# Side-chain swaps in a nanobody against a DUF2958 domain-containing protein

The target, a DUF2958 domain-containing protein: MIEIQRERRGYDFVPTEATEWAKLYSTENVKAGEKLLVAHYFIGGMDWYVAEIDVEASLAFGYAMLRQGGDEWGYFSLDELEKIAVHPIAVVERDLYWTPKPAREVLPPEAWDWGE

The starting nanobody: QVQLQESGGGLVMTGGSLRLSCAVSGRNIIVVLMAWFRQAPGKEREFVSGMFFYDGSTYSADSVKDRFTISRDKTKNTVYLQMNSLKPEDTAVYYCAALVVTRTSRGLKLSASPYWGQGTQVTVSS

This is the structural model for those sequences.
Amino acid sequence: MIEIQRERRGYDFVPTEATEWAKLYSTENVKAGEKLLVAHYFIGGMDWYVAEIDVEASLAFGYAMLRQGGDEWGYFSLDELEKIAVHPIAVVERDLYWTPKPAREVLPPEAWDWGE
Amino acid sequence: QVQLQESGGGLVMTGGSLRLSCAVSGRNIIVVLMAWFRQAPGKEREFVSGMFFYDGSTYSADSVKDRFTISRDKTKNTVYLQMNSLKPEDTAVYYCAALVVTRTSRGLKLSASPYWGQGTQVTVSS
Repeated sequence: MIEIQRERRGYDFVPTEATEWAKLYSTENVKAGEKLLVAHYFIGGMDWYVAEIDVEASLAFGYAMLRQGGDEWGYFSLDELEKIAVHPIAVVERDLYWTPKPAREVLPPEAWDWGE
Repeated sequence: QVQLQESGGGLVMTGGSLRLSCAVSGRNIIVVLMAWFRQAPGKEREFVSGMFFYDGSTYSADSVKDRFTISRDKTKNTVYLQMNSLKPEDTAVYYCAALVVTRTSRGLKLSASPYWGQGTQVTVSS
């Protein structure tokens, strides 16, 4: 992935440890509430939590909390998130203090039984 | 498809007020943020004011932050720009921009860049 907002952020949007995160489709047999959320991205009260990634495609599977009836599991592009900006006011940020944790510790109960 | 429609532009005297509106239409969309930009003749397009749609946090350019207020109606996917104490320098075409997520059969799809409206003319006379 080529980052265009890297200078503004001052850190890597997709960190090198992402190569160790669960790959796409690798947690299909894990219940949604037990899936490990390995990263957190945010902008303006909206959140994206990553459970699985394809680093070469910059494609993630996880939970988006967009707060307008759009809270759901799904796929999203980290390349597209990295490019979101309304110059000069904001970019999507990666939560630098995030530690991997099960979805049930973060997400609301309606997210825990997805796909069942 | 996603479309933005601005309205509310017009001719106004110095010191007057106008309220611009921008409505986003489209099937299965979630608005992430909306912003106003403007472009005066011979100048580059510049940021005016923006809002993250769910939590309502706002940002405005220093040149307008004491005079312009951005607000929204979440039920209509509409943002408003209340422009007070207008000056001739505010004369420009005002453009609305929106970043949206669309819901598809394979999940949420985030737009790679903002959608833009056609623009609405604001003219401030002395």

The site combines target strands carrying I43, M46 and E72, a helix carrying L81, and loops that include L66 to G70 and I84 to A90. Much of it is nonpolar. The nanobody meets it with all three CDR loops and with framework residues F37 and F47. Numbering runs sequentially along each chain, without an antibody scheme.

Every structure and binding outcome here is a computational estimate, and none has been measured. Each variant is made from and compared with the template, the best design up to that point.

## A35N/Y54M

Is A35N/Y54M predicted to improve on the template? No, it is a step backward.

In the template, CDR1 residue A35 grazes target V86 and CDR2 residue Y54 rests against target R67. The variant has no reliable modelled placement, so its contacts cannot be read. A larger, polar residue may fit poorly at 35, or the ring at 54 may be missed. The starting design remains the template.

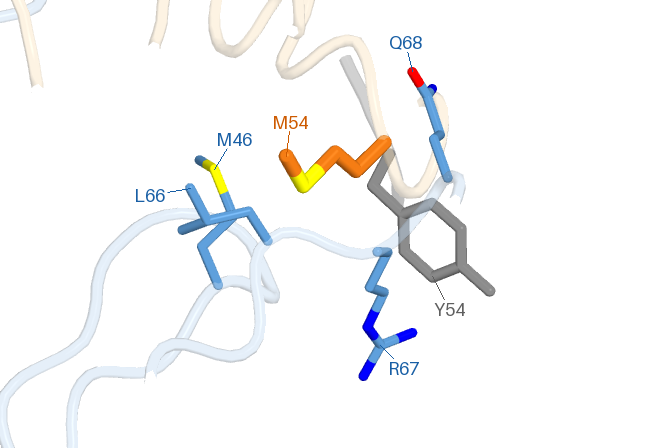
Y54M near target M46, L66, R67 and Q68, with the old side chain gray, the new one orange and target residues blue. The close-ups each come from a single predicted structure, whose polar contacts are dashed; the text counts only contacts that most of the models share.

## F52W

Is F52W worth pursuing for binding? Not on this template, where predicted binding is about the same.

F52 in CDR2 lies against target I43, G44 and A90. Tryptophan keeps these neighbors and also reaches target I89. The patch evidently has room for a larger ring, but the added contact brings no clear benefit, and the swap is set aside.

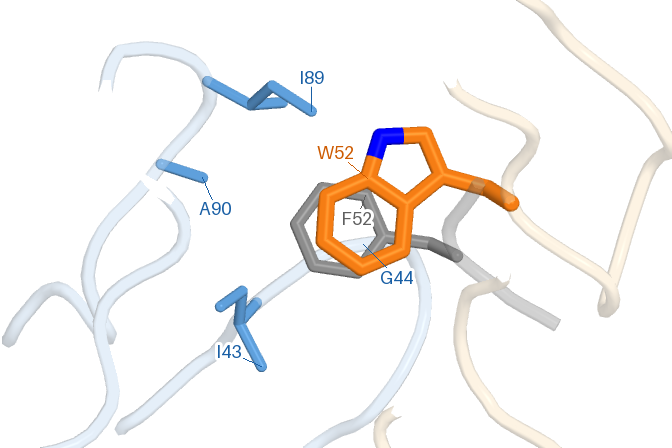
F52W beside target I43, G44, I89 and A90.

## I30V/L108Y

Does I30V/L108Y raise, lower or preserve binding? It is predicted to preserve it.

Valine at CDR1 position 30 meets target Q68 as isoleucine does. In CDR3, tyrosine at 108 keeps leucine's contacts with target L66 and E72, and adds contact and a backbone hydrogen bond at target G70. Meanwhile, binder R103 loses its salt bridge to target E72. Gain and loss may cancel, and the template stays.

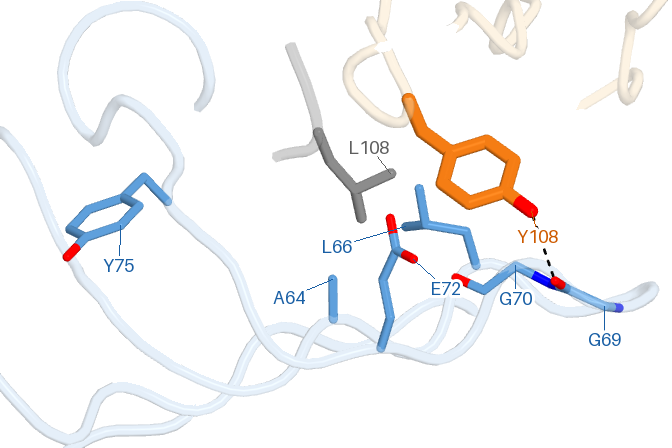
L108Y among target A64, L66, G69, G70, E72 and Y75.

## A112Q

In what direction, if any, does A112Q move binding? In the prediction, it stays put.

A112 in CDR3 only brushes target K83, while the longer glutamine lies against target E80. Touching a charged, probably solvated side chain without forming a hydrogen bond may be worth little. Alanine stays.

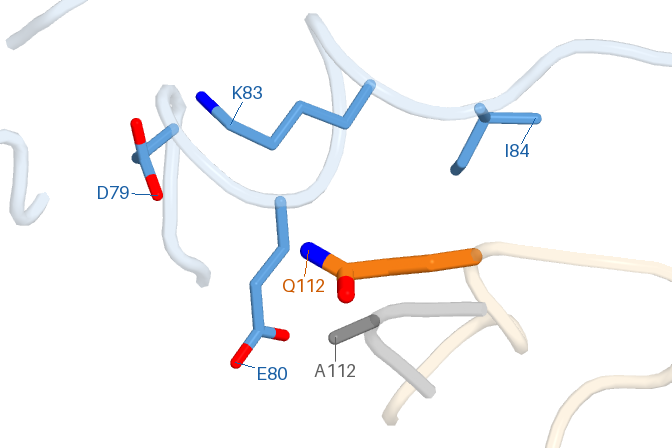
A112Q near target D79, E80, K83 and I84.

## A112G

How does A112G change engagement with the target? Modelled engagement is essentially unchanged.

Glycine has the same faint contact with target K83 as alanine. Since both lengthening and removing the side chain are neutral, this template seems to ask little of it. The swap is not kept.

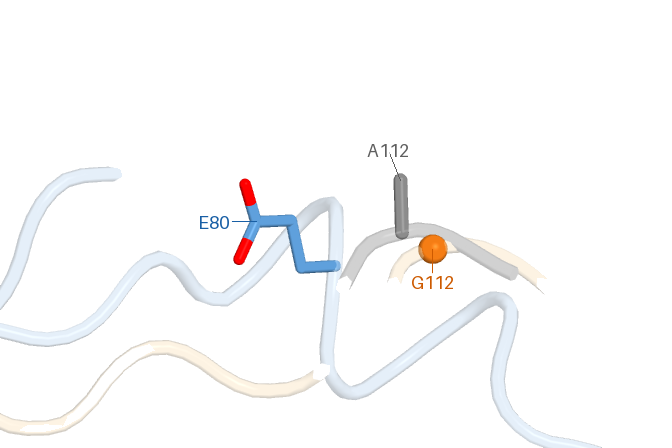
A112G near target E80.

## Y54E/R103I

Should Y54E/R103I bind better or worse than the template? Neither, as the prediction is about the same.

Glutamate at 54 still lies against target R67, whose charge it complements. Isoleucine at CDR3 position 103 gives up arginine's salt bridge to target E72 and its hydrogen bond to the backbone of target G69, which it now scarcely reaches. Either those bonds matter little here or the glutamate compensates. Neither swap is kept.

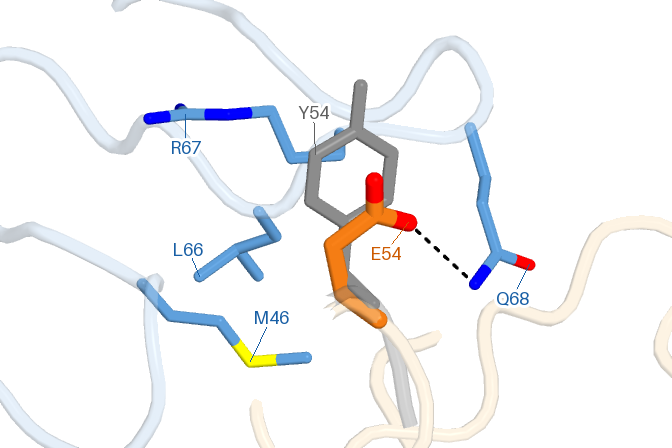
Y54E near target M46, L66, R67 and Q68.

## F53W/P114L

Does F53W/P114L improve on the template? Yes, the predicted improvement is large.

The swapped residues' own contacts do not explain it. F53 in CDR2 skims target Q68, and tryptophan there makes no consistent contact. P114 in CDR3 has no consistent contact either, and leucine only grazes target A85 and V86.

The larger change is elsewhere in CDR3. Binder L108 leaves target E72, settles against target Y75 and W114, and forms a backbone-to-backbone hydrogen bond with that tyrosine. Binder L110 leaves target I84. Removing proline's constraint may let the loop lie along the target strand, although neither swap is tested alone. This variant becomes the template.

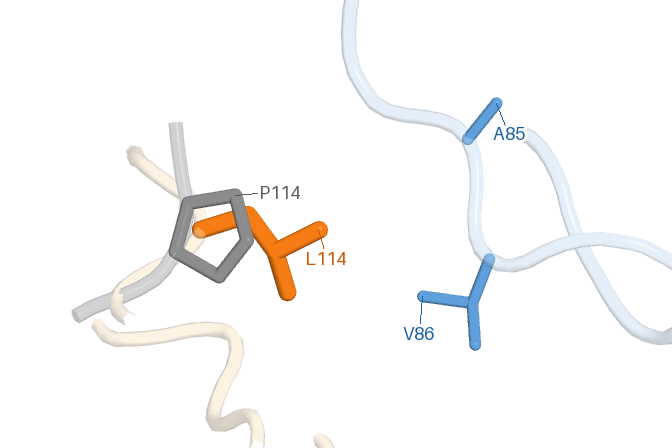
P114L beside target A85 and V86.

## L110F

Is L110F worth pursuing for binding? Not by itself here, since predicted binding hardly changes.

L110 in CDR3 now touches target E72, and its backbone also hydrogen-bonds to that of target Y75. Phenylalanine keeps both interactions and spreads over target A64, W73, G74 and F76, while binder L33 gains target I89. The contacts do not show why this wider coverage earns nothing. Leucine stays.

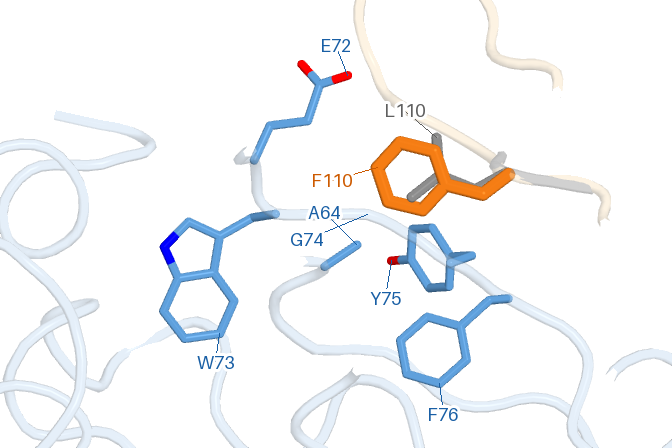
L110F against target A64, E72, W73, G74, Y75 and F76.

## L33E/Y54L

Does L33E/Y54L raise, lower or preserve binding? It is predicted to lower it sharply.

In the template, CDR1 residue L33 sits against target V86, and Y54 covers target G45, M46 and R67. The variant cannot be placed with confidence. Burying a charge against valine is a plausible cause, especially as an earlier variant tolerates losing the tyrosine, but leucine at 54 may share the blame. Both swaps are dropped.

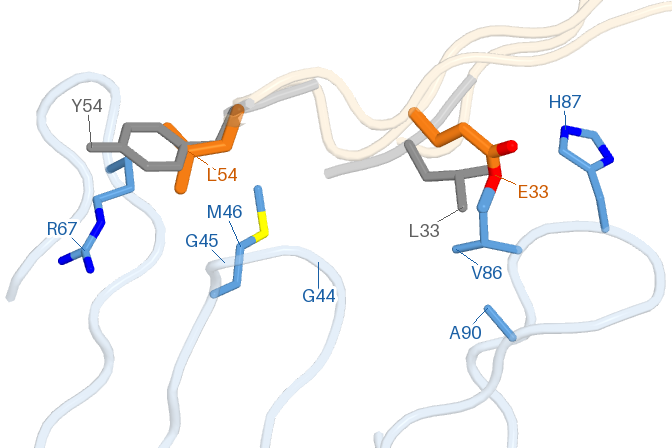
L33E/Y54L with target G44, G45, M46, R67, V86, H87 and A90.

## V101T

Which way, if any, does V101T move binding? Steeply downward, according to the model.

V101 in CDR3 meets target L66. Threonine has nearly the same shape and keeps the contact, but offers a hydroxyl to a nonpolar partner. Binder L110 gains target A64, yet I30 loses target G70, L108 loses target W114, and A112 loses its backbone hydrogen bond to target E80. The polar group may unsettle the surrounding loops. Valine stays.

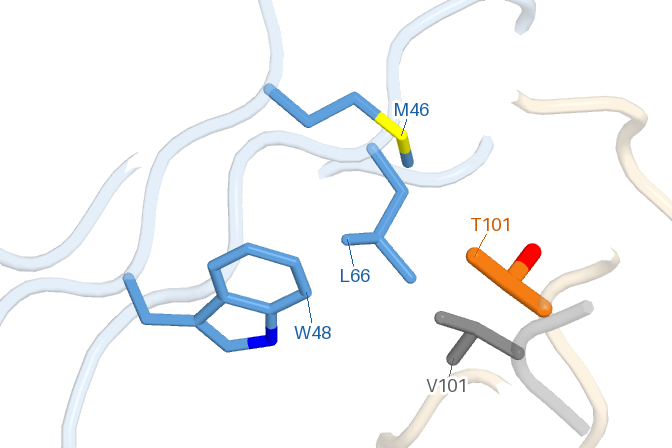
V101T near target M46, W48 and L66.

## S111A

How does S111A change engagement with the target? It greatly weakens predicted engagement.

Serine and alanine at this CDR3 position both make only marginal contact with target E80, so direct contacts do not explain the drop. Binder A112 shifts onto target I84 and loses its bond to target E80, while I30 and L108 again lose target G70 and W114, respectively. The serine hydroxyl may help hold the loop beside the target helix, and it is retained.

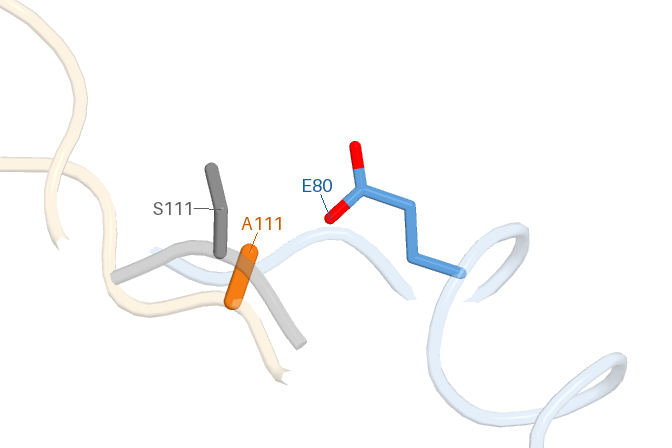
S111A beside target E80.

## I30L/R103L

Should I30L/R103L bind better or worse? Much worse, by the prediction.

Leucine at 30 keeps target Q68 but trades target G70 for L66. Leucine at 103 loses the salt bridge to target E72 and makes only glancing contact with target L66 and G70. Further along CDR3, L108 leaves target Y75, L110 leaves target E72, and A112 loses its bond to target E80. The salt bridge seems dispensable in earlier variants, so either it matters more in this loop arrangement or the changed branching at 30 is costly. The template stays.

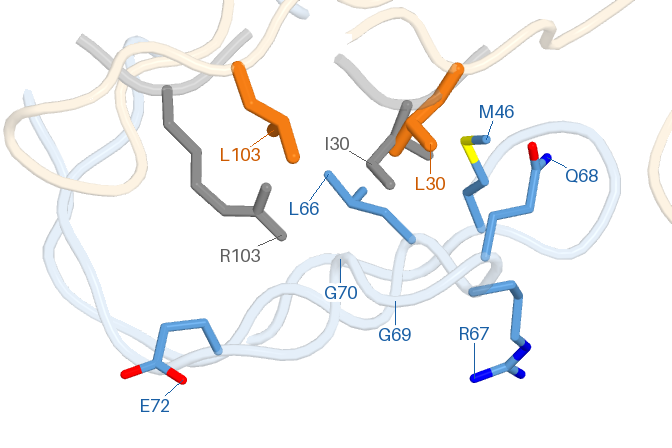
I30L/R103L among target M46, L66, R67, Q68, G69, G70 and E72.

## V101W

Is V101W expected to improve on the template? No, it is a large step backward.

Tryptophan keeps valine's contact with target L66 and reaches target W48 and L81. However, binder I30 loses target G70, and L108 comes away from target Y75 and W114. The bulky ring may prop the neighboring loops off the surface. Together with the threonine result, this suggests that 101 needs to be both small and nonpolar. Valine stays.

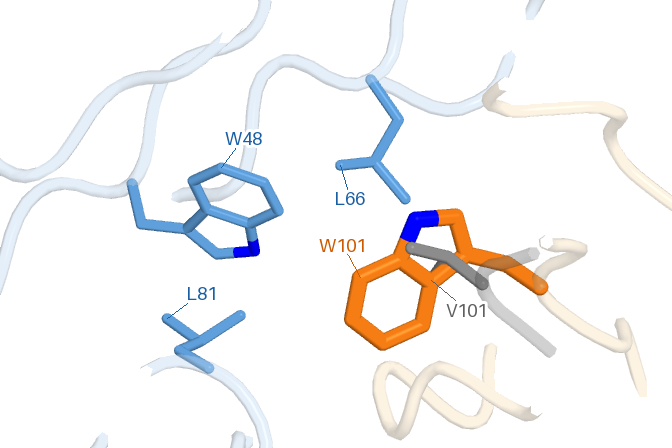
V101W against target W48, L66 and L81.

## Y59R/L108E

Is Y59R/L108E worth pursuing? Not for binding, which is predicted to stay level.

Arginine at CDR2 position 59 lies against target I89 as tyrosine does, perhaps using its aliphatic stem. Glutamate at 108 loses the side-chain contacts with target Y75 and W114 but keeps the backbone hydrogen bond to the tyrosine. That pairing may matter more than the side chain at 108. Neither swap is kept.

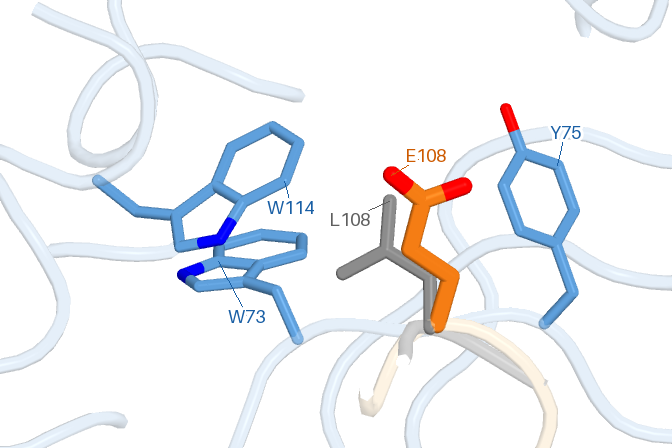
L108E near target W73, Y75 and W114.

## F52W on the F53W/P114L template

Does F52W raise, lower or preserve binding in this setting? It raises predicted binding.

Tryptophan again keeps phenylalanine's contacts with target I43, G44 and A90, but its extra partner is now target M46 rather than I89. Binder I30 also gains target L66. A broad ring suits methionine's flexible, polarizable side chain, and the intervening swaps may position it to get there. F52W joins the template.

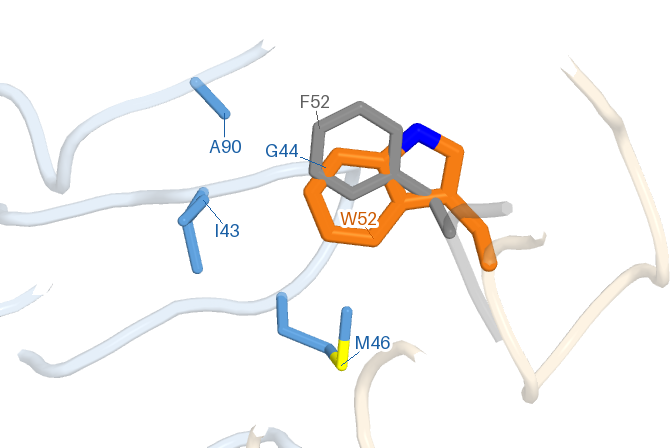
F52W against target I43, G44, M46 and A90.

## L110N

In what direction, if any, does L110N move binding? The prediction falls a long way.

Asparagine loses leucine's contact with target E72 and the backbone bond to target Y75, remaining only loosely near that tyrosine and target E80. Binder L108 loses its own bond to target Y75, R103 loses contact with target E72, and W52 leaves target M46. New contacts from I30 to target Q68 and from A112 to target I84 do not make up for this. A nonpolar side chain at 110 probably anchors the backbone pairing. The swap is dropped.

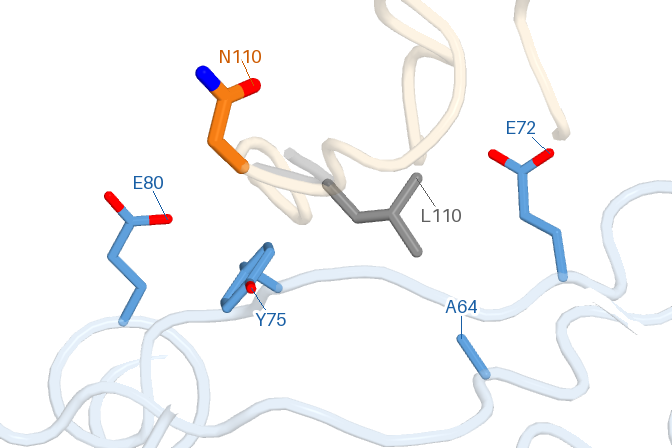
L110N near target A64, E72, Y75 and E80.

## V32L/L110F

How does V32L/L110F change engagement with the target? It strengthens modelled engagement.

In CDR1, leucine at 32 keeps valine's contact with target M46 and extends to target W48. Phenylalanine at 110 keeps target E72 and the backbone bond to target Y75, adding target A64, W73 and G74. Binder K109 comes to rest on target Y75, and I30 exchanges target L66 and G70 for Q68.

L110F alone is neutral on an earlier template, which hints that the added nonpolar reach at 32 matters. V32L is never isolated, however, so the credit belongs to the pair, and both are carried forward.

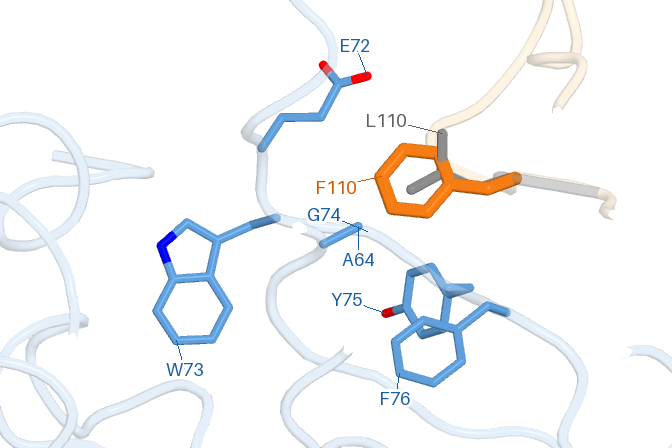
L110F against target A64, E72, W73, G74, Y75 and F76.

## W52F

Should W52F bind better or worse than the template? Worse, as predicted binding drops.

Phenylalanine holds target I43, G44 and A90 but no longer reaches target M46. Binder Y54 also loses target G45 and Q68, while F47 gains target H87. The reversal supports the inference that tryptophan helps when it can reach the methionine. W52 stays.

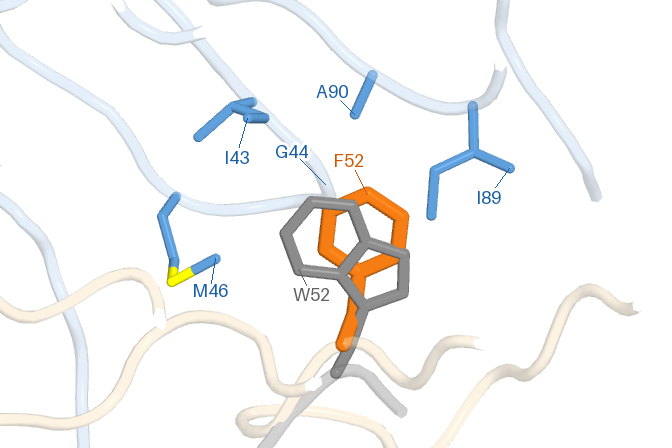
W52F near target I43, G44, M46, I89 and A90.

## What this target wants from a binder

The best design carries V32L/F52W/F53W/L110F/P114L. It has a confidently modelled interface and is predicted to bind far better than the starting nanobody.

Its sequence: QVQLQESGGGLVMTGGSLRLSCAVSGRNIIVLLMAWFRQAPGKEREFVSGMWWYDGSTYSADSVKDRFTISRDKTKNTVYLQMNSLKPEDTAVYYCAALVVTRTSRGLKFSASLYWGQGTQVTVSS

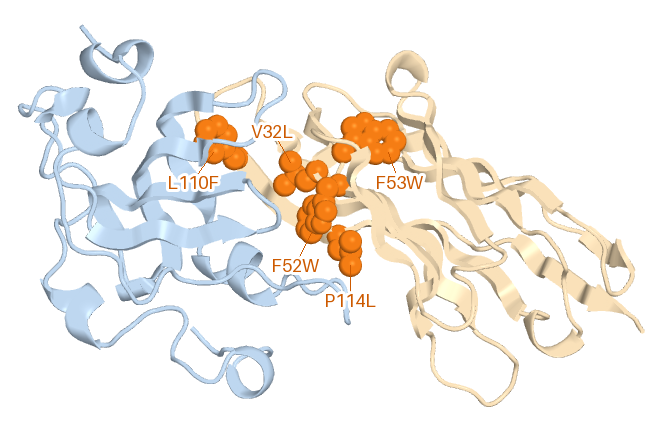
The whole final complex, with the target pale blue, the binder pale orange and the side chains that differ from the start as orange spheres.

The predictions favor well-fitted nonpolar side chains around target M46, W48 and L66: tryptophan at binder position 52, a compact valine at 101, and leucine at 32, which is tested only with L110F. Binder L33, F37 and F47 cover the nonpolar target loop from V86 to I89, though the two framework residues are never varied.

They also favor a CDR3 that pairs its backbone with target Y75 through positions 108 and 110. Position 110 appears to need a hydrophobic side chain, leucine or phenylalanine, whereas 108 is more permissive. Serine is preferred at 111, and in the final model both it and the backbone of A112 hydrogen-bond to target E80. W53 and L114 are best kept together, since the large predicted gain comes with that pair despite their slight direct contact.

The predictions argue against threonine or tryptophan at 101, asparagine at 110 and alanine at 111. A35N/Y54M, L33E/Y54L and I30L/R103L are also disfavored, though only as pairs. Extra contacts alone are a poor guide on this target, and a swap tends to fare well only when the rest of the interface stays seated.